Nanobody substitutions against a Micrococcaceae antitoxin domain protein

The target is the antitoxin Xre/MbcA/ParS toxin-binding domain-containing protein from Micrococcaceae.

Target sequence, possibly one domain of the protein: MEDPEPVMRQLVRIFIDDDTYCPGFQFLAGGQLEPTVVDLFHQAMELKIPHNYFTVWMITPSRELGGARPVDVLTESRAPLRRALEALGRAVGAN

Starting nanobody, numbered sequentially along the chain: EVQLQASGGGLVQAGGSLRLSCAASGRTDRIFAMAWFRQAPGKEREFVTAIFWSSGKTSYTDSVKGRFTISRDNAKNTVYLEMNSLKPEDTAVYYCATLNYTPLRIGGVPMFKIYWGQGTQVTVSS

Computed backbone of the complex, before any changes:
């Protein structure tokens, strides 16, 4: 899947049909990007996880997180989130 | 559909100032945020600054903090970028963007649609 917009390192995007969207989980009420999301997205790009897969992962209950969705545990320790994302990267790479 | 018109670019000496403006027209009643991005030749487009429409809260990339100021005029659906103490590394095409509310939610998460303006060239000479 080709990104129809110029590449941006910080902003999480999801591509649906011909449209580009920015998921709301990345925006803090204070007008800043959520730093854990920025870190996880940077990791996802290093692991070559497609943009849409990252957003779906963020909102999908994860066994690695005890059934929590990544989006619901952003204020907790990053290490479990980074490990769960590594597991997604291995699964995407095996297929 | 939102149309964005950016203006105010130009050639300026290092240490100088410019003021960019970006007016939104069309479906402007759903703006969540307006932002400035920039793209230097051969580089990826990068975030510069944003203003959240309802709260007026702002965010800046580190390299422009203290030098650039974003402001808004809600009645005109317009944002401004005051650029001071300009450096040659600020040379880029500056793009205005909106993030708009949509009814789309995925997993309870709202999805904002991004719209881009044409861009305005800023050139800072030494």
């Amino acid at each position: 899947m080709e990104d129809p917009e110029p590449v941006m390192r910080q902003l999480v995007r999801i591509f649906i049909d011909d449209d580009t969207y920015c998921p709301g989980f990345q925006f803090l009420a204070g007008g800043q990007l959520e730093p854990t999301v920025v870190d996880l997205f940077h990791q996802a790009m290093e692991l070559k996880i497609p943009h849409n897969y990252f957003t779906v992962w963020m909102i999908t209950p994860s066994r690695e997180l005890g059934g929590a969705r990544p989006v619901d545990v952003l204020t907790e320790s990053r290490a479990p989130l980074r490990r769960a994302l590594e597991a997604l990267g291995r699964a995407v790479g095996a297929n | 559909e939102v149309q964005l018109q950016a203006s105010g670019g130009g050639l300026v000496q290092a240490g100088g100032s410019l003021r960019l403006s970006c007016a939104a027209s069309g479906r402007t009643d759903r703006i969540f945020a307006m932002a400035w991005f920039r793209q230097a030749p051969g580089k990826e487009r990068e975030f510069v600054t944003a203003i959240f429409w309802s709260s007026g809260k702002t965010s800046y990339t580190d390299s422009v903090k203290g030098r650039f100021t974003i402001s808004r005029d809600n009645a005109k659906n317009t944002v401004y970028l005051e650029m001071n103490s300009l450096k040659p590394e600020d040379t880029a095409v500056y793009y205005c963007a909106t993030l708009n509310y949509t009814p789309l939610r995925i997993g309870g998460v709202p999805m904002f649609k991004i719209y881009w303006g044409q861009g305005t060239q800023v050139t800072v000479s030494s």

All structures and binding outcomes here are computed predictions, not measurements.

Q: Would the D29G variant outcompete the starting nanobody for the target?

A: Yes, it is predicted to. Neither Asp29 nor Gly29, in the binder's CDR1, holds a steady contact with the target. Elsewhere, binder Ile114 gains contact with target Cys22, so the benefit may be indirect, perhaps through glycine's greater backbone freedom. This variant becomes the template, the design on which further substitutions are made.

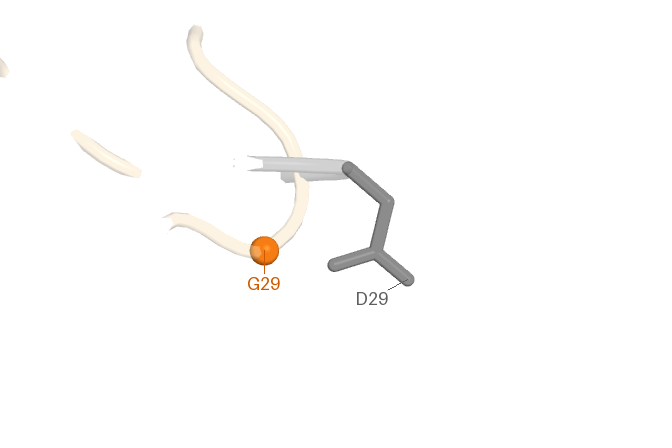
D29G, with no target residue near enough to draw; close-ups show the old side chain in gray, the new in orange and target residues in blue. Only one of the repeated predictions is pictured each time, with dashes for its possible hydrogen bonds; only those that persist from model to model count as bonds in the text.

Q: Does V109P disrupt the binder's association with the target?

A: No, predicted association is essentially unaffected. Val109 in CDR3 lies against target Pro23, Gly24 and Phe25. Proline keeps the last two, while both it and binder Met111 lose touch with Pro23. New salt bridges from binder Glu44 and Asp62 to target Arg13 and Arg9, respectively, may compensate. The template keeps valine.

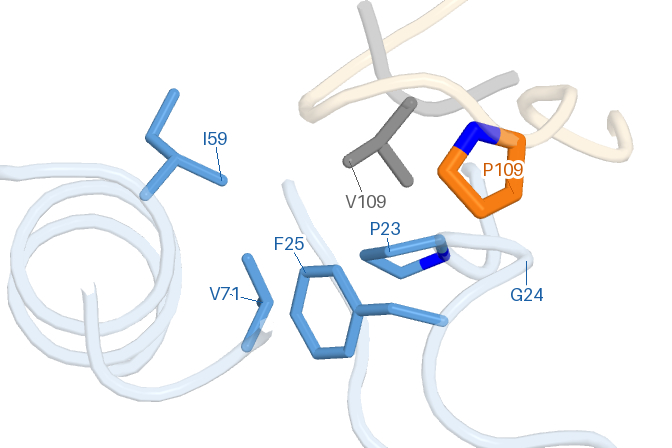
V109P beside target Pro23, Gly24, Phe25, Ile59 and Val71.

Q: True or false: F112Y makes the nanobody a weaker binder.

A: False; its modelled binding barely shifts. Like Phe112 in CDR3, tyrosine forms a backbone-to-backbone hydrogen bond with target Cys22 and rests against target Gly24 and Phe27. The added hydroxyl seems tolerated but finds no partner on the target. Phe112 stays.

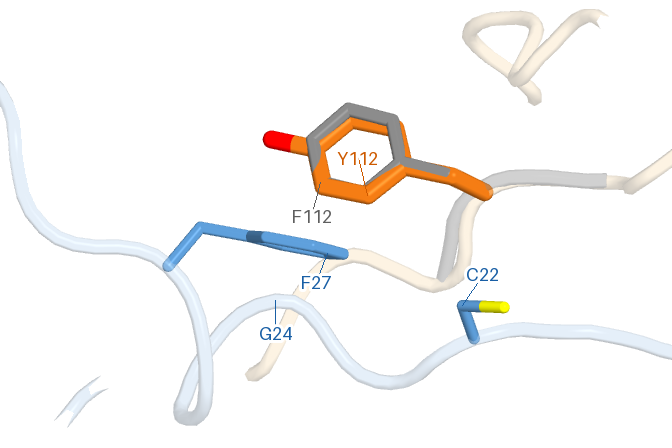
F112Y with target Cys22, Gly24 and Phe27.

Q: Is complex formation favoured or disfavoured by F32M?

A: Strongly disfavoured, in the prediction. Phe32 in CDR1 meets target Phe27, whereas methionine makes no lasting contact. A flexible chain is probably a poor replacement for one aromatic ring leaning on another. The template is unchanged.

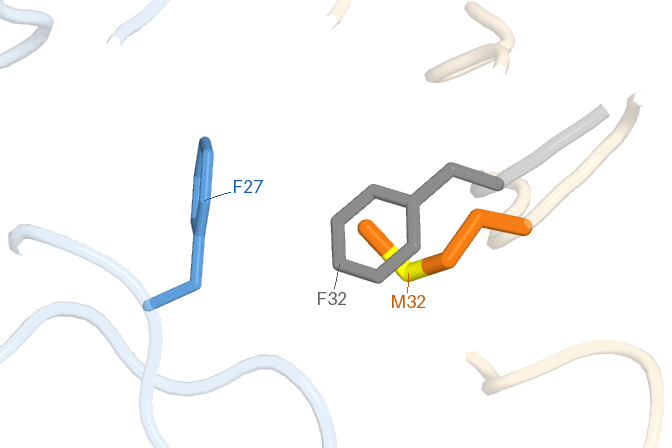
F32M next to target Phe27.

Q: Classify the effect of M111F on interface affinity: enhancing, neutral or detrimental?

A: Detrimental to predicted affinity. Met111 in CDR3 touches target Tyr21 and Pro23. Phenylalanine keeps both and also reaches target Ile14 and Thr55, but binder Val109 loses its contact with Pro23. The rigid ring may crowd the loop, so touching more residues need not mean a better fit. Met111 remains.

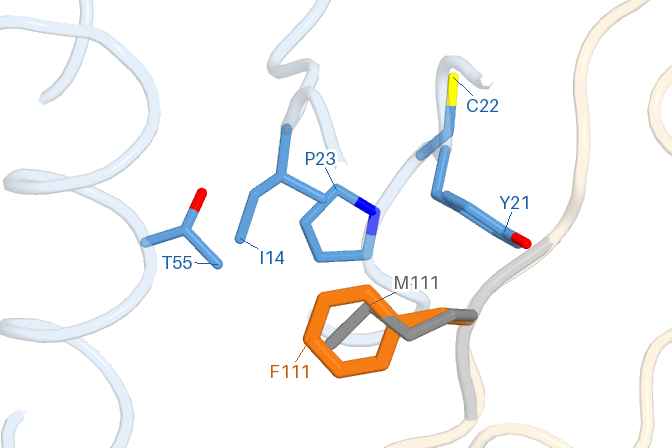
M111F among target Ile14, Tyr21, Cys22, Pro23 and Thr55.

Q: L99Y: keep or toss, binding-wise?

A: Toss; computed binding worsens greatly. Leu99 in CDR3 sits against target Cys22 and Phe27. Tyrosine retains Phe27 but trades Cys22 for target Leu11. Its long, polar-tipped ring may be unable to fill the space beside Cys22 as a compact aliphatic group does.

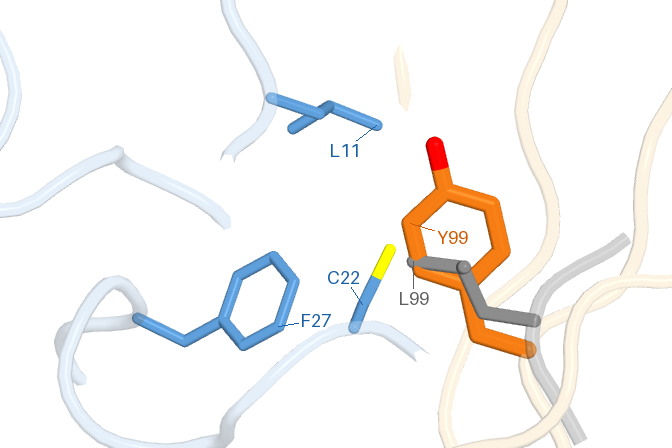
L99Y with target Leu11, Cys22 and Phe27.

Q: Would the R30G variant outcompete the template?

A: No, it is expected to lose by a wide margin. Neither arginine nor glycine at this CDR1 position steadily touches the target, yet binder Ile114 loses both its packing and its backbone hydrogen bond with target Thr20. Arg30 may support the binding conformation, or a second glycine beside Gly29 may leave the loop too loose. The template keeps Arg30.

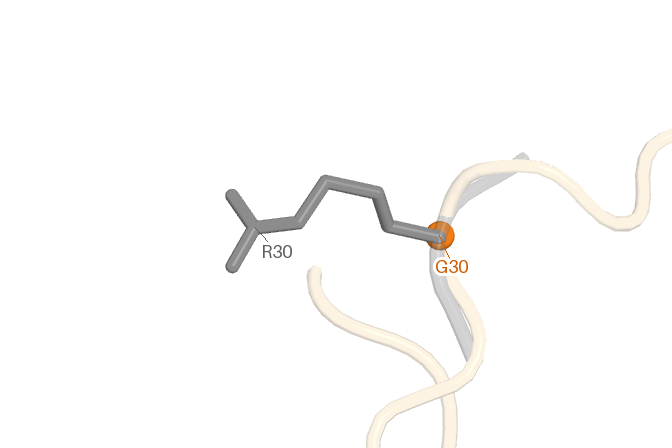
R30G, with no target residue close enough to show.

Q: Does L99I disrupt association with the target?

A: No, it is predicted to promote association. Isoleucine keeps leucine's contact with target Cys22 and gives up the one with target Phe27. Since tyrosine did the reverse and fared badly, Cys22 appears to be the more useful partner for this CDR3 position. Elsewhere, binder Phe52 gains contact with target Gln32, and binder Thr61 and Asp62 form hydrogen bonds to the backbone of target Met8. The β-branched side chain may help the two proteins settle together. The template is now D29G/L99I.

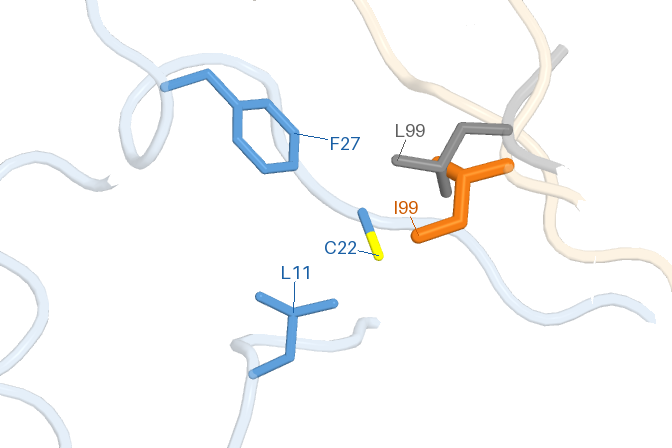
L99I with target Leu11, Cys22 and Phe27.

Q: True or false: F112I weakens binding.

A: True, predicted binding becomes much weaker. Isoleucine preserves the backbone bond to target Cys22 and the contact with target Phe27, but leans on Cys22 instead of target Gly24. The binder shifts, and its framework loses the contacts from Phe37 and Arg45 to target Arg13 and from Glu44 to target His51. A flat ring probably suits the exposed backbone at Gly24 better than a branched chain. Phe112 is retained.

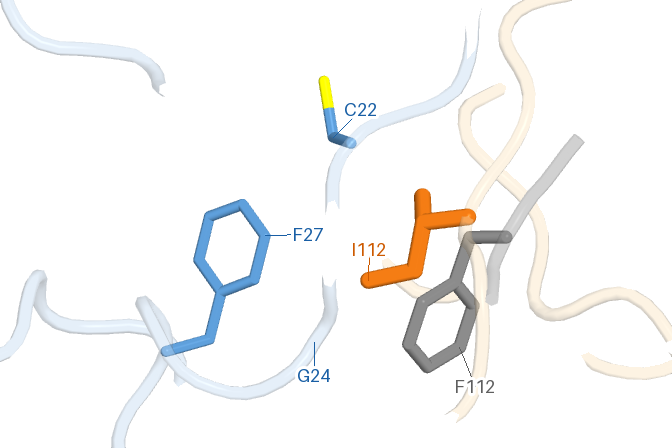
F112I beside target Cys22, Gly24 and Phe27.

Q: Is complex formation favoured or disfavoured by G107H?

A: Neither; modelled formation is about the same. Gly107 in CDR3 hydrogen-bonds to target Arg69 through its backbone, and histidine does likewise. The new side chain also touches target Ile59, without evident benefit. Gly107 stays.

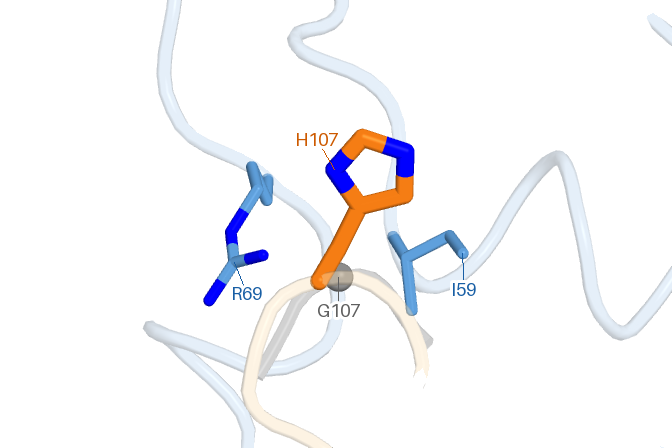
G107H near target Ile59 and Arg69.

Q: Is I114E enhancing, neutral or detrimental for affinity?

A: Severely detrimental, as computed. Ile114 in CDR3 nestles against target Arg13, Thr20 and Cys22. Glutamate keeps the packing and backbone bond with Thr20 and forms a salt bridge with Arg13, but loses Cys22. The binder's framework also lets go of target Arg13 and His51. The charge pair apparently cannot repay the lost nonpolar packing and framework contacts, so Ile114 remains.

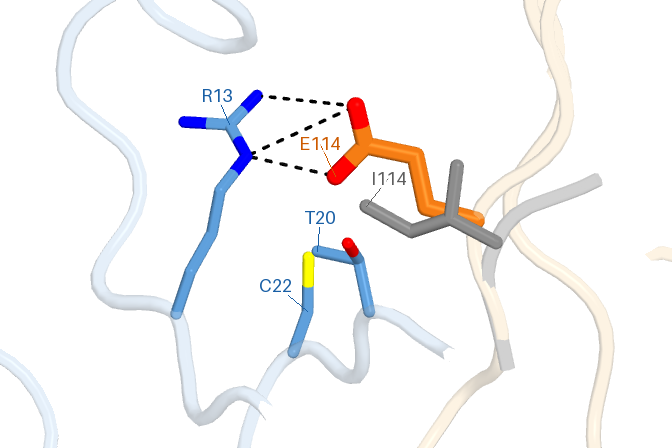
I114E with target Arg13, Thr20 and Cys22.

Q: F112M: keep or toss?

A: Toss; predicted binding worsens sharply. Methionine has the same target partners as phenylalanine: Cys22, Gly24 and Phe27. Even so, the binder moves, gaining contacts with target Arg9 and Gln32 while its framework releases target Arg13 and His51. With tyrosine tolerated and both isoleucine and methionine costly, this CDR3 position seems to need an aromatic ring, and hydrophobicity alone falls short.

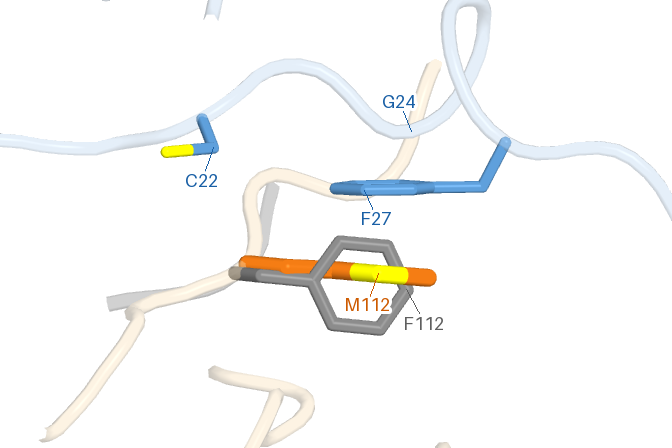
F112M alongside target Cys22, Gly24 and Phe27.

Q: Would the F52Q variant outcompete the template?

A: No, the prediction is that it would lose. Phe52 in CDR2 covers target Phe27, Gly31 and Gln32, while glutamine only grazes target Ala29 and Gly30. The binder again shifts and loses its framework contacts with target Arg13 and His51. A flexible amide likely cannot supply the ring's broad packing face. The template is unchanged.

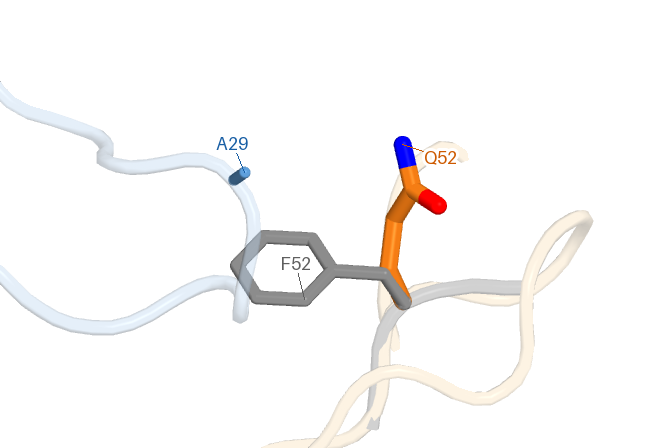
F52Q near target Ala29, with the old binder laid onto the new pose.

Q: Does F52L disrupt association with the target?

A: Yes, modelled association is heavily disrupted. Of phenylalanine's target partners, leucine keeps only Gly31. Binder Ser55 and Thr61 also lose hydrogen bonds to target Gly30 and Arg9, respectively, and binder Ser59 parts from target Leu33. Both replacements at this CDR2 position suggest that the ring's reach matters, though the contacts do not clearly explain why leucine costs more than glutamine. Phe52 stays.

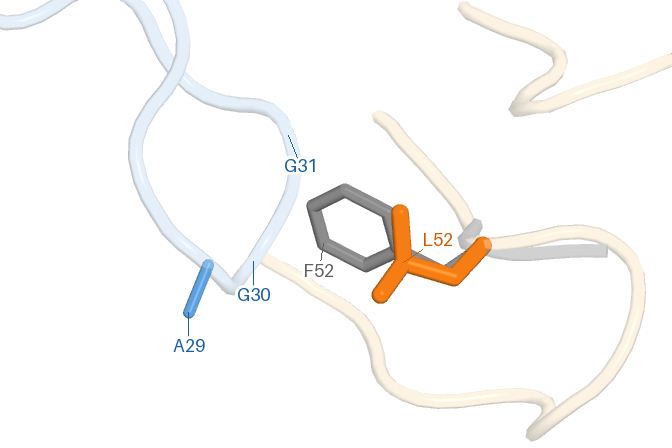
F52L near target Ala29, Gly30 and Gly31, with the old binder laid onto the new pose.

Q: True or false: S55G makes the nanobody a weaker binder.

A: False; predicted binding hardly changes. Ser55 in CDR2 hydrogen-bonds to the backbone of target Gly30. Glycine makes no steady contact, and binder Phe52 loses touch with target Gln32. The serine's bond may be worth little because water can replace it. The template keeps Ser55.

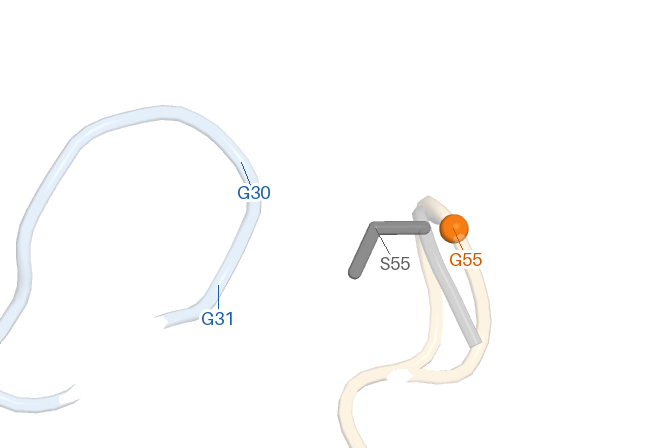
S55G beside target Gly30 and Gly31.

Q: Is complex formation favoured or disfavoured by S59F?

A: Neither, according to the prediction. Serine and phenylalanine at this CDR2 position both touch target Leu33. In the variant, binder Ser55 and Thr61 lose their hydrogen bonds to the target backbone, while Thr61 gains packing with target Arg9 and binder Lys57 with target Gly31. These changes may cancel out. Ser59 is retained.

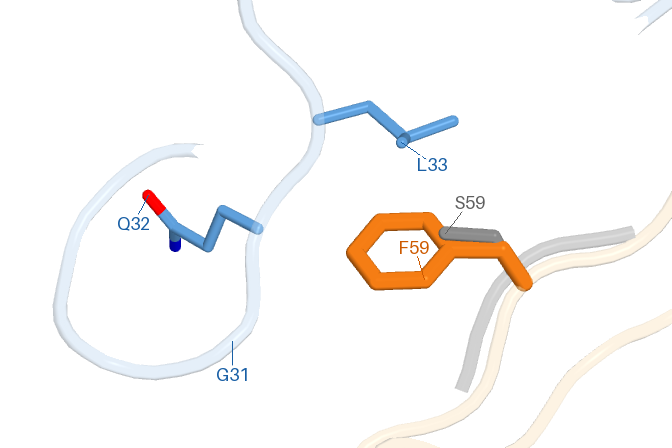
S59F with target Gly31, Gln32 and Leu33.

The best design overall is D29G/L99I, which has a confidently modelled interface and is predicted to bind far better than the starting nanobody: EVQLQASGGGLVQAGGSLRLSCAASGRTGRIFAMAWFRQAPGKEREFVTAIFWSSGKTSYTDSVKGRFTISRDNAKNTVYLEMNSLKPEDTAVYYCATINYTPLRIGGVPMFKIYWGQGTQVTVSS

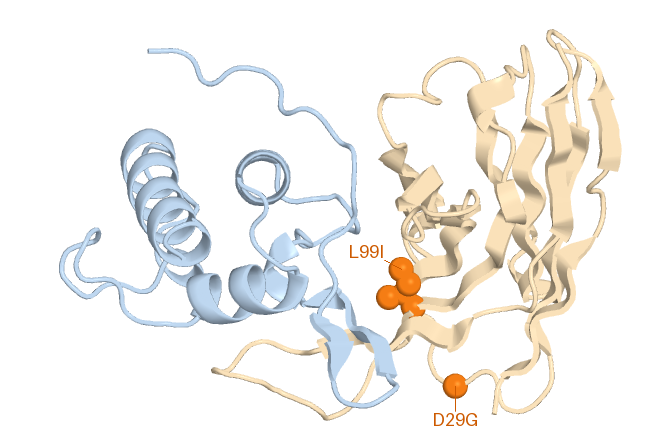
The final complex, with the target in pale blue, the binder in pale orange and the D29G/L99I positions as orange spheres.

For this target, the predictions favour a CDR3 that runs along target residues Asp19 to Phe25. Binder Pro110, Phe112 and Ile114 pair their backbones with target Gly24, Cys22 and Thr20, respectively, and binder Lys113 forms a salt bridge with target Asp19. Around target Phe27, the preference is for aromatic rings: binder Phe32, Phe52, and phenylalanine or tyrosine at 112. Beside target Cys22, it is for the compact nonpolar side chains of binder Ile99 and Ile114. Away from direct contact, binder Gly29 and Arg30 are favoured.

The predictions argue against removing those rings, placing tyrosine at binder position 99 or phenylalanine at 111, putting glycine at 30, or exchanging Ile114 for glutamate. Binder positions 55, 59, 107 and 109 accept the substitutions tried, but with no predicted gain.